# Recognition of a Lactobacillaceae phospholipid-binding protein by a nanobody

The target, a PBP-family phospholipid-binding protein from Lactobacillaceae (possibly one domain of it): MKINVSLDDNNFLPDKYAKFAPAENRLNDTPVTNFPITVDEVPDGTQSLAVVFVDYDSVPVAGFVWIHWLAANLPVADIPEDLVHSDVSYTHGTNSKYAQYRQDNPALTQNYVGPTPPDKTHDYTLKVLAVDTQLDLDDGYFLNDFRRAVKGHVLASASVELPARSN

The starting nanobody (VHH): QWQLVESGGGLVQAGGSLRLSCTASGFTVRTSFMGWYRQTAGNEREWVAFIYPNGSLLYADSVKGRFTISRDNAKNTVYLQMNSLKPEDTAVYYCAAQSRGDDGYQHWGQGTPVTVSS

Here is the predicted structure of the unmutated complex.
Amino acid sequence: MKINVSLDDNNFLPDKYAKFAPAENRLNDTPVTNFPITVDEVPDGTQSLAVVFVDYDSVPVAGFVWIHWLAANLPVADIPEDLVHSDVSYTHGTNSKYAQYRQDNPALTQNYVGPTPPDKTHDYTLKVLAVDTQLDLDDGYFLNDFRRAVKGHVLASASVELPARSN
Amino acid sequence: QWQLVESGGGLVQAGGSLRLSCTASGFTVRTSFMGWYRQTAGNEREWVAFIYPNGSLLYADSVKGRFTISRDNAKNTVYLQMNSLKPEDTAVYYCAAQSRGDDGYQHWGQGTPVTVSS
Repeated sequence: MKINVSLDDNNFLPDKYAKFAPAENRLNDTPVTNFPITVDEVPDGTQSLAVVFVDYDSVPVAGFVWIHWLAANLPVADIPEDLVHSDVSYTHGTNSKYAQYRQDNPALTQNYVGPTPPDKTHDYTLKVLAVDTQLDLDDGYFLNDFRRAVKGHVLASASVELPARSN
Repeated sequence: QWQLVESGGGLVQAGGSLRLSCTASGFTVRTSFMGWYRQTAGNEREWVAFIYPNGSLLYADSVKGRFTISRDNAKNTVYLQMNSLKPEDTAVYYCAAQSRGDDGYQHWGQGTPVTVSS
């Protein structure tokens, strides 16, 4: 299984998806346009894709890993840019904006939230999983729910590190 | 410039149904994040149902299986079909909207009261 995300000429995640996104890619001053993901060599028997996008480099700054994007029950295909404005149906997971907004703003907390590293370049870890079933997950699921639901169902996974600029 | 006008609230007996409507002007419902919230006296507003631009539907646990959010893009209108109503559903119901590229803040209607009698 292979995944690819296009980086800019300086090998960063393009500004459209991250800290310096223009206003048309922001919701409540937050970057919310996801990058496209090319997915190749998916195993036979795959019924859905799942996405886990996290910042391990946030631990020295925030004290915990920051969850930027959880998506499940995605079609076995390339993942389009701007998924929430596409025709793709999937199950929305809860990101770490939940600490700020709790239940008040599902448009932010159950969506892609782009990298906004406060101090320096962070490497954001994207993982895509090939799953042998549709997962029994509701919209708003948390990472712990995902980990339990996906156990024993992962046929393959691929990971890439996406550096995002702070300046 | 943005306006949201709710209608369809009222008094209904437990087990009954109501359909709320929210008509928008000054922006396009199809490309916006649209939702319904409710507020009981002395409490904060809580979200009830949400529809994403791609048509994905989200529901609070307390209303799953009883309420359905939908939209009619030609009428620029969002609906909340409320079935199997309970006295606990008594609240003022608010329509909310937000879109990228505008100010990014949620915009609210004036609210429509719903009372469910036992």

The site consisted largely of target loops, with helical segments at L83 to H85 and at P106 and A107. Binder F33, in CDR1, lay against target L27, V84, H85 and A107, while CDR2 covered a neighboring surface that included H92, P106 and Q110. CDR3 met the target loop from A23 to N28 and reached the acidic D82. Framework residues Y37, W47 and K64 engaged target D104, Q103 and D138, respectively.

All structures and binding effects described here came from calculation, not experiment. Each candidate was compared with the working design, the best one up to that point. Residues are numbered sequentially along each chain, without an antibody numbering scheme.

## 1. R100Y

The CDR3 change R100Y gave a predicted loss of affinity. The arginine had lain along target N25 to L27, V32 and H85, hydrogen-bonded to T33 and H85, and formed a salt bridge with D82. Tyrosine kept part of the packing and offered D82 a hydrogen bond, but a neutral hydroxyl was probably a poor substitute for a charged group beside this carboxylate.

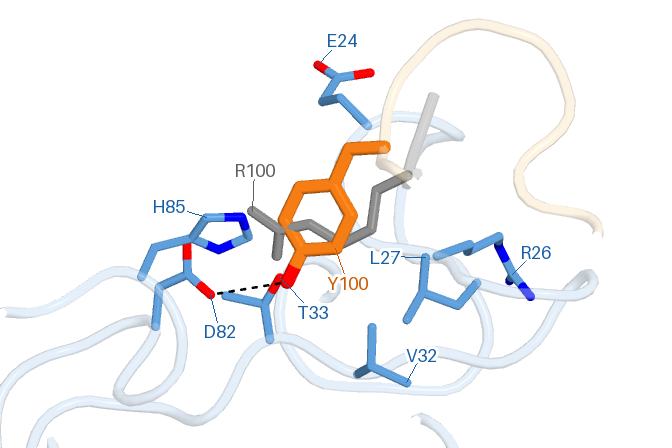
R100Y, with the old side chain gray, the new one orange, and target residues including L27, T33, D82 and H85 blue. Throughout, dashed lines are the polar contacts of just the one model drawn; the description keeps to bonds found in a majority of the models.

## 2. Q98V

Q98V, also in CDR3, was strongly disfavored by the calculation. The glutamine had rested against target L27. The valine candidate could not be placed reliably on the target, so there were no new contacts from which to judge whether its shorter reach, branching or lack of polarity was responsible.

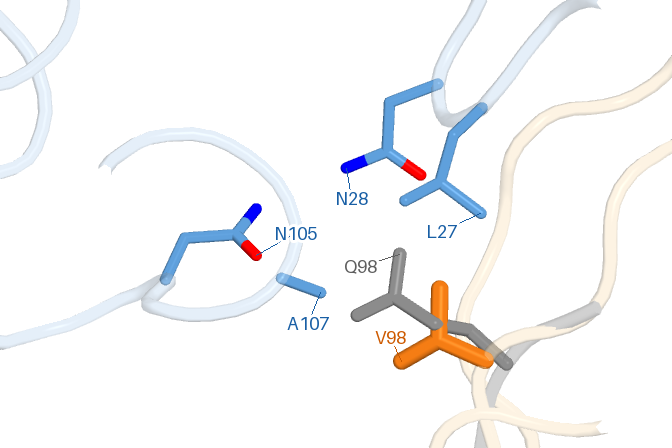
Q98V beside target L27, N28, N105 and A107.

## 3. D102R

Reversing a CDR3 charge with D102R was expected to enhance affinity, and this candidate became the working design. Neither side chain made a lasting contact with the target. Nearby, binder R100 gained packing against target E24, while binder G101 lost its backbone hydrogen bond to A23. A shift in loop shape or longer-range electrostatics may have contributed, but the contacts gave no direct explanation.

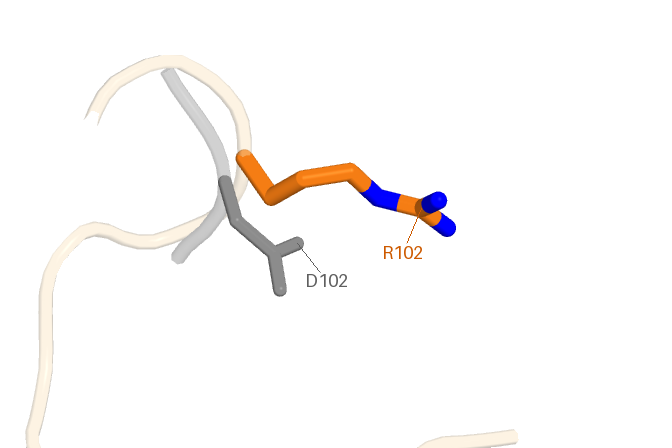
D102R, with no target residue near enough to be drawn.

## 4. G101M

G101M left predicted affinity essentially unchanged and was not adopted. The CDR3 glycine had only grazed target A23, E24 and R26, and methionine found no consistent partner. Binder F33 also lost contact with target H85. The added hydrophobic side chain apparently had nothing to bury itself against.

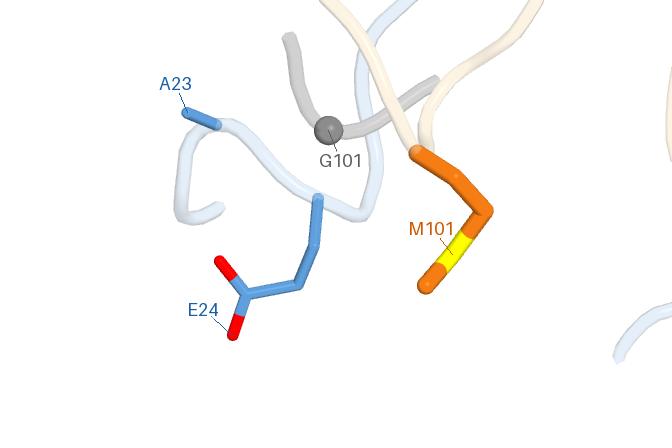
G101M near target A23 and E24.

## 5. N54R

In CDR2, N54R brought a predicted loss. Asparagine had hydrogen-bonded to the target backbone at L83 and V88, while its own main chain paired with that of V84. Arginine gave up these bonds, lying against H85 and S86 and forming a salt bridge with D87. Another salt bridge appeared between binder R45 and target D104. The new ion pairs seemingly did not make up for a close fit to the backbone.

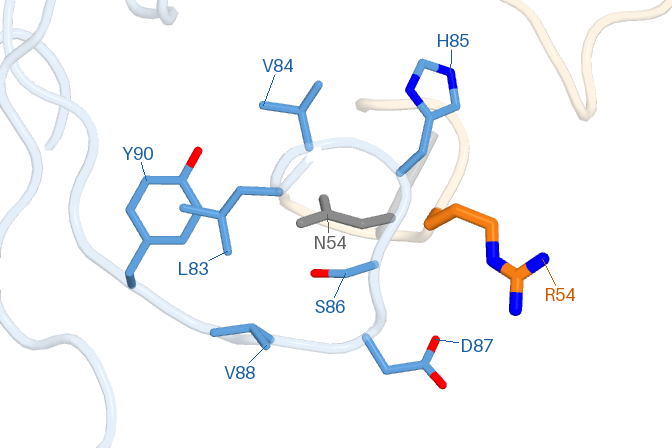
N54R with target L83 through V88 and Y90.

## 6. R100L

The calculation strongly disfavored R100L. In the working design, this CDR3 arginine combined broad packing with a salt bridge to target D82 and hydrogen bonds to T33, H85 and the E24 backbone. No dependable binding geometry emerged for leucine. Its side chain can form none of those polar interactions, a likely reason for the loss.

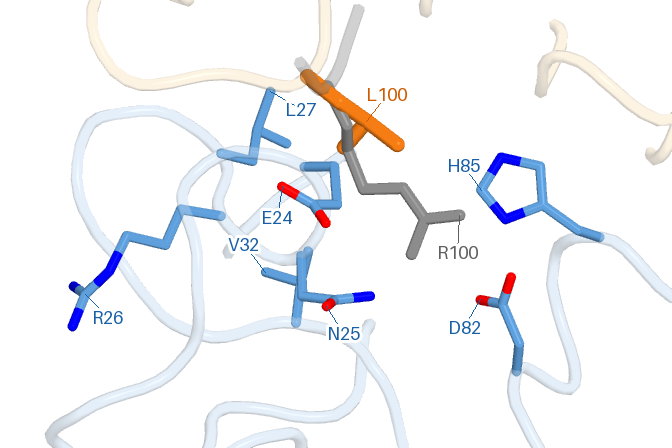
R100L among target E24 to L27, V32, D82 and H85.

## 7. L58F

A large predicted loss followed the CDR2 change L58F. Phenylalanine kept leucine's contacts with target Q110 and D139 and added H92, while binder Y52 gained contacts with P106 and A107. However, binder N54 lost its hydrogen bond to the target V88 backbone, and binder Y37 its packing against D104. The larger ring may have displaced neighboring parts of the interface even as it touched more of the target.

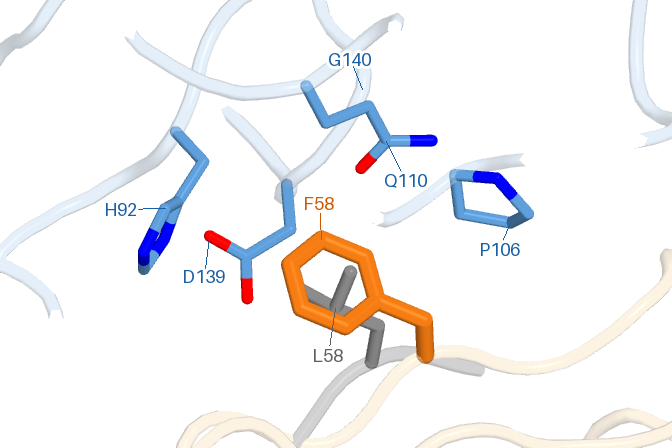
L58F beside target H92, P106, Q110 and D139.

## 8. G104W

G104W, in CDR3, was expected to reduce affinity. Glycine had made a main-chain hydrogen bond with target N28, whereas tryptophan merely brushed that residue. Binder G101 gained backbone bonds to target A23 and R26, and binder Y37 lost its packing against target D104. The loop appeared to have rearranged around an indole that found little to bind.

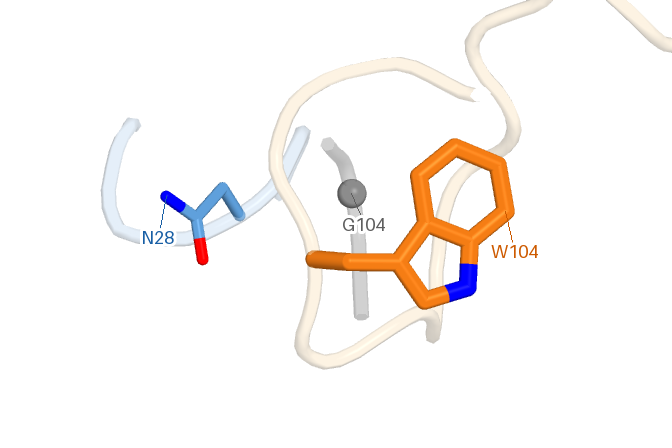
G104W near target N28, with the old binder superimposed on the new pose.

## 9. Q98Y

Placing an aromatic ring in CDR3 with Q98Y produced a large predicted loss. Tyrosine touched target L27, as glutamine had. Elsewhere, binder G101 gained a backbone bond to target A23, and binder Y37 lost packing against D104. These modest differences did not explain the size of the loss, although together with Q98V the result suggested a specific need for glutamine's shape or amide group.

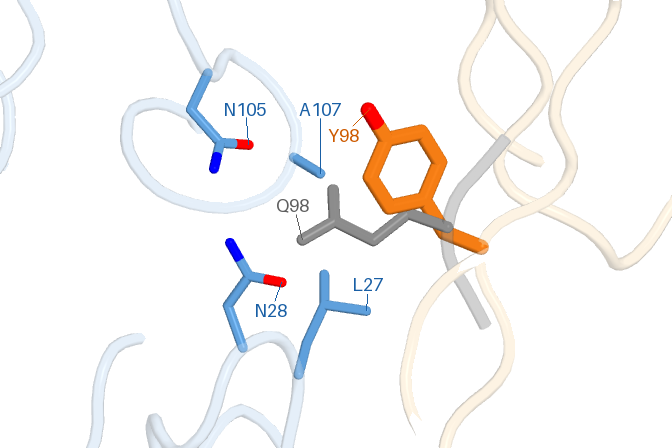
Q98Y with target L27, N28, N105 and A107.

## 10. Y52R

The CDR2 change Y52R was expected to reduce affinity sharply. Tyrosine had sat against target V84 and H92 and hydrogen-bonded to the backbone of P106 and Q110. Arginine bonded to H92 and Q110 and paired with D139, but no longer covered V84. Binder F33, N54 and L58 also lost packing, against target H85, V84 and D139, respectively. The ring had probably supported a nonpolar cluster that a flexible, charged chain could not maintain.

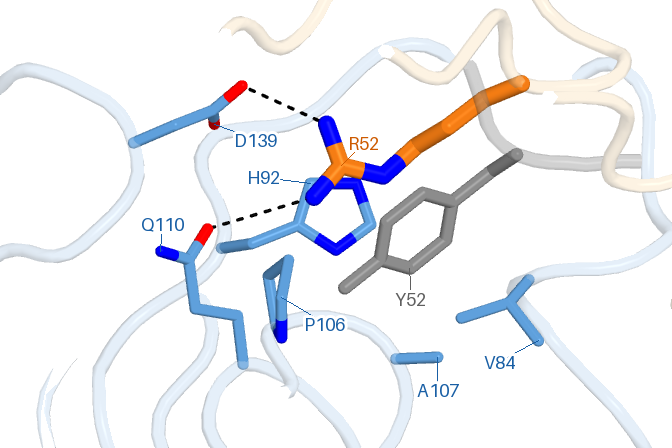
Y52R among target V84, H92, P106, Q110 and D139.

## 11. F33Y

Adding a hydroxyl in CDR1 through F33Y was disfavored by the calculation. Phenylalanine had contacted target L27, V84, H85 and A107, of which tyrosine retained only L27 and A107. Binder Y105 also drew away from target N28. The hydroxyl gained no hydrogen bond to the target and was probably awkward to accommodate in this largely nonpolar patch.

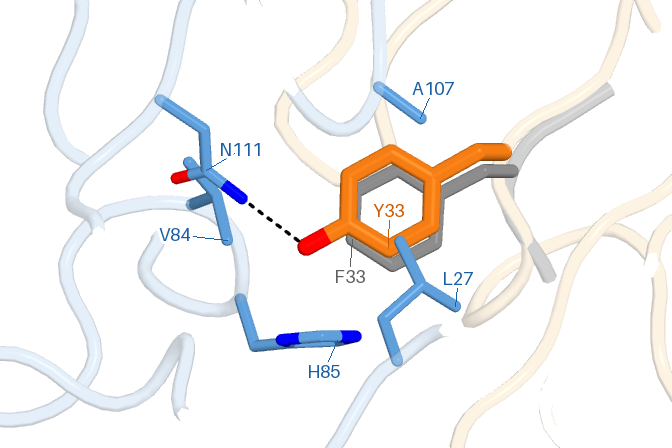
F33Y beside target L27, V84, H85 and A107.

## 12. Y52F

Removing a hydroxyl in CDR2 through Y52F gave a predicted gain, and the change joined D102R in the working design. The hydrogen bonds to the target backbone disappeared, but phenylalanine kept V84 and H92 and extended its packing to P106, Q110 and N111. Binder S56 also came against target H92 and hydrogen-bonded to it. Read alongside Y52R, this suggested that the ring was the valuable part of tyrosine and settled better without the hydroxyl.

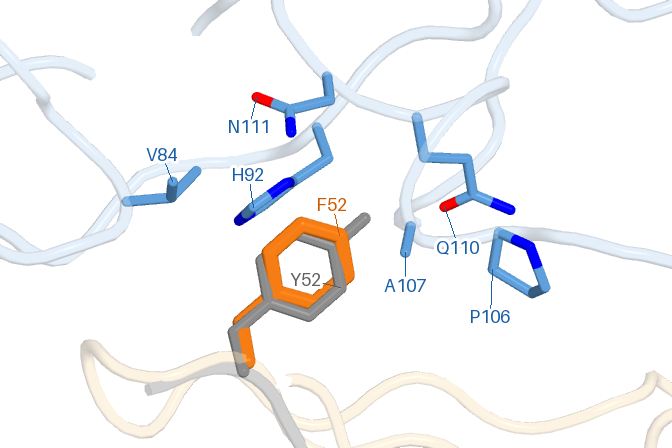
Y52F among target V84, H92, P106, Q110 and N111.

## 13. N54R

N54R, now made alongside F52, was again expected to reduce affinity. This time arginine preserved the main-chain bond with target V84 and touched S86, but the packing against V84 and the hydrogen bond to the V88 backbone were lost. No salt bridge formed. The loss in both settings pointed to the value of a short amide that could reach the target backbone.

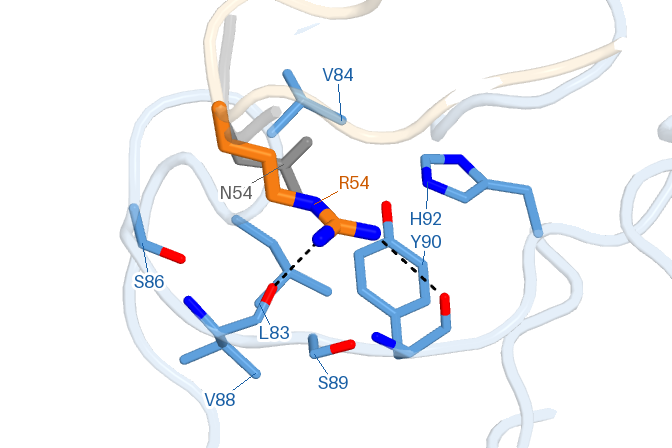
N54R with target L83, V84, S86 and V88.

## 14. G104S

The CDR3 change G104S was neutral in the calculation, and the working design kept glycine. Serine preserved the main-chain bond with target N28, touched L27 and added hydrogen bonds to the N28 and D29 backbone. Elsewhere, binder F52 exchanged target Q110 for A107, binder F50 lost A107, and binder T31 lost its bond to H85, so gains and losses may have cancelled. Unlike tryptophan, a small side chain appeared to be tolerated.

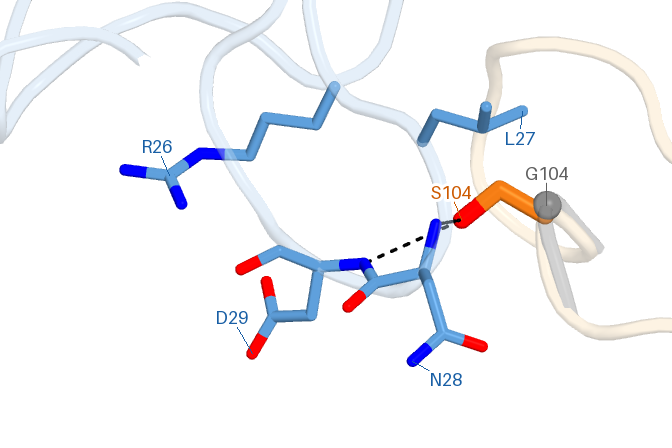
G104S along target R26, L27, N28 and D29.

## 15. Y105R

A predicted loss accompanied Y105R in CDR3. The tyrosine had leaned against target N28, which arginine scarcely reached. Binder Q98 also lost a hydrogen bond that it made to target N105 in the working design, although binder F52 gained contact with A107. The ring may have served both to cover N28 and to hold the surrounding loop in position.

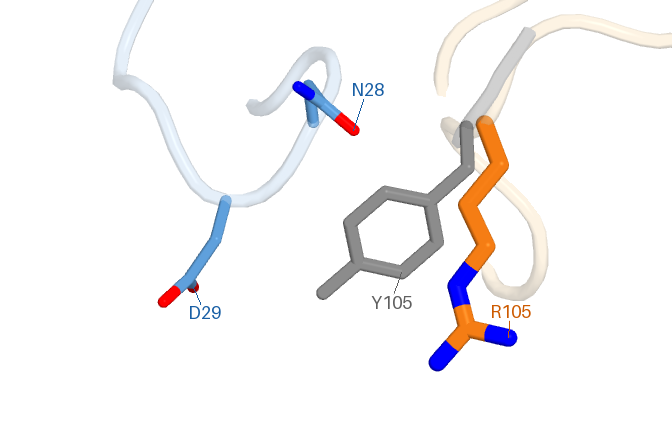
Y105R near target N28 and D29.

## 16. R100L

Repeated in the design containing F52, R100L was disfavored by the calculation, though by a smaller margin than before. Leucine was modelled against target E24, R26, L27 and H85. The salt bridge to D82 and the hydrogen bonds to T33 and the E24 backbone were gone, as was packing against N25 and V32. As with tyrosine, partly filling the space seemed insufficient without arginine's charged tip.

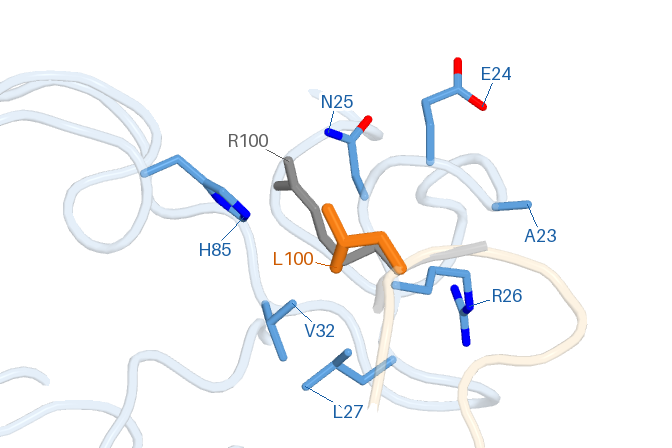
R100L beside target A23 to L27, V32 and H85.

## 17. F50I

The calculation favored the CDR2 change F50I, which was carried into the working design. Isoleucine contacted target P106 and A107, just as phenylalanine had, while neighboring binder F52 gained A107 and gave up Q110. The smaller, branched side chain may have left that ring more room against the helical segment, although such similar contacts did not establish the cause.

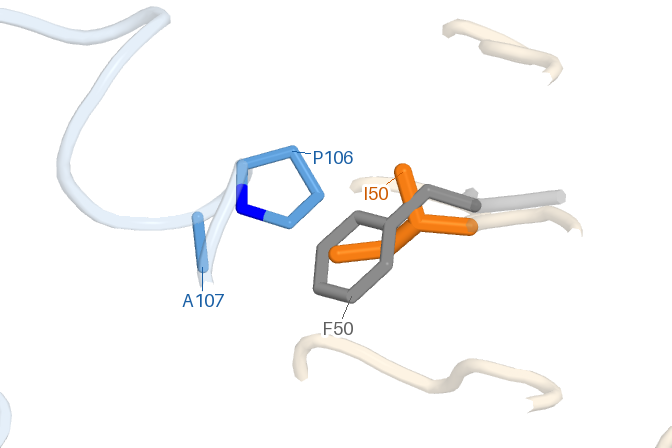
F50I against target P106 and A107.

## 18. N54Y

N54Y, in CDR2, led to a large predicted loss. Tyrosine touched only target H85, abandoning asparagine's hydrogen bonds to the V84 and V88 backbone. Binder I50 lost target A107, binder F52 lost P106, and binder S56 lost its bond to H92. Framework Y37 and W47 gained contacts, but binder D61 came close to the similarly charged target D138. The bulky ring probably shifted the seating of CDR2 as a whole.

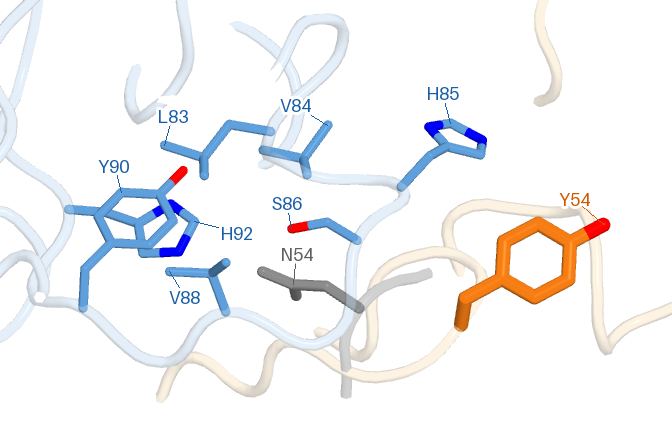
N54Y with target V84, H85, V88 and H92.

## What the target wants from a binder

The best design carried D102R, Y52F and F50I: QWQLVESGGGLVQAGGSLRLSCTASGFTVRTSFMGWYRQTAGNEREWVAIIFPNGSLLYADSVKGRFTISRDNAKNTVYLQMNSLKPEDTAVYYCAAQSRGRDGYQHWGQGTPVTVSS

It was strongly favored over the starting nanobody by the calculation, and its interface was predicted with confidence.

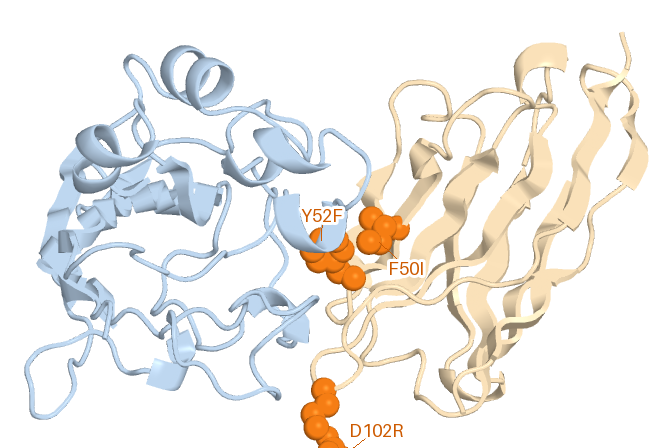
The final complex, with the target pale blue, the binder pale orange and side chains that differ from the start as orange spheres.

The predictions favored well-fitted nonpolar side chains over target L27, V84, P106 and A107: phenylalanine at binder positions 33 and 52, and isoleucine at 50. Phenylalanine was preferred to tyrosine at both aromatic positions, even where the hydroxyl had made hydrogen bonds. Nearby, at binder position 58, leucine was strongly preferred to a larger ring.

Around this patch, the predictions favored specific polar groups. Binder R100 supplied the length and charge to reach target D82, binder N54 a compact amide for the backbone at V88, and binder Q98 both packing against L27 and a hydrogen bond to target N105. Beside target N28, a small residue at binder position 104 and tyrosine at 105 fared best. Arginine was favored over aspartate at binder position 102 despite having no lasting partner.

The calculation argued against replacing binder N54, Q98 or R100 with any of the residues tried, against bulky rings at 54, 58, 98 and 104, and against arginine at 52, 54 and 105. New salt bridges brought no predicted benefit when they came at the expense of existing packing and backbone hydrogen bonds.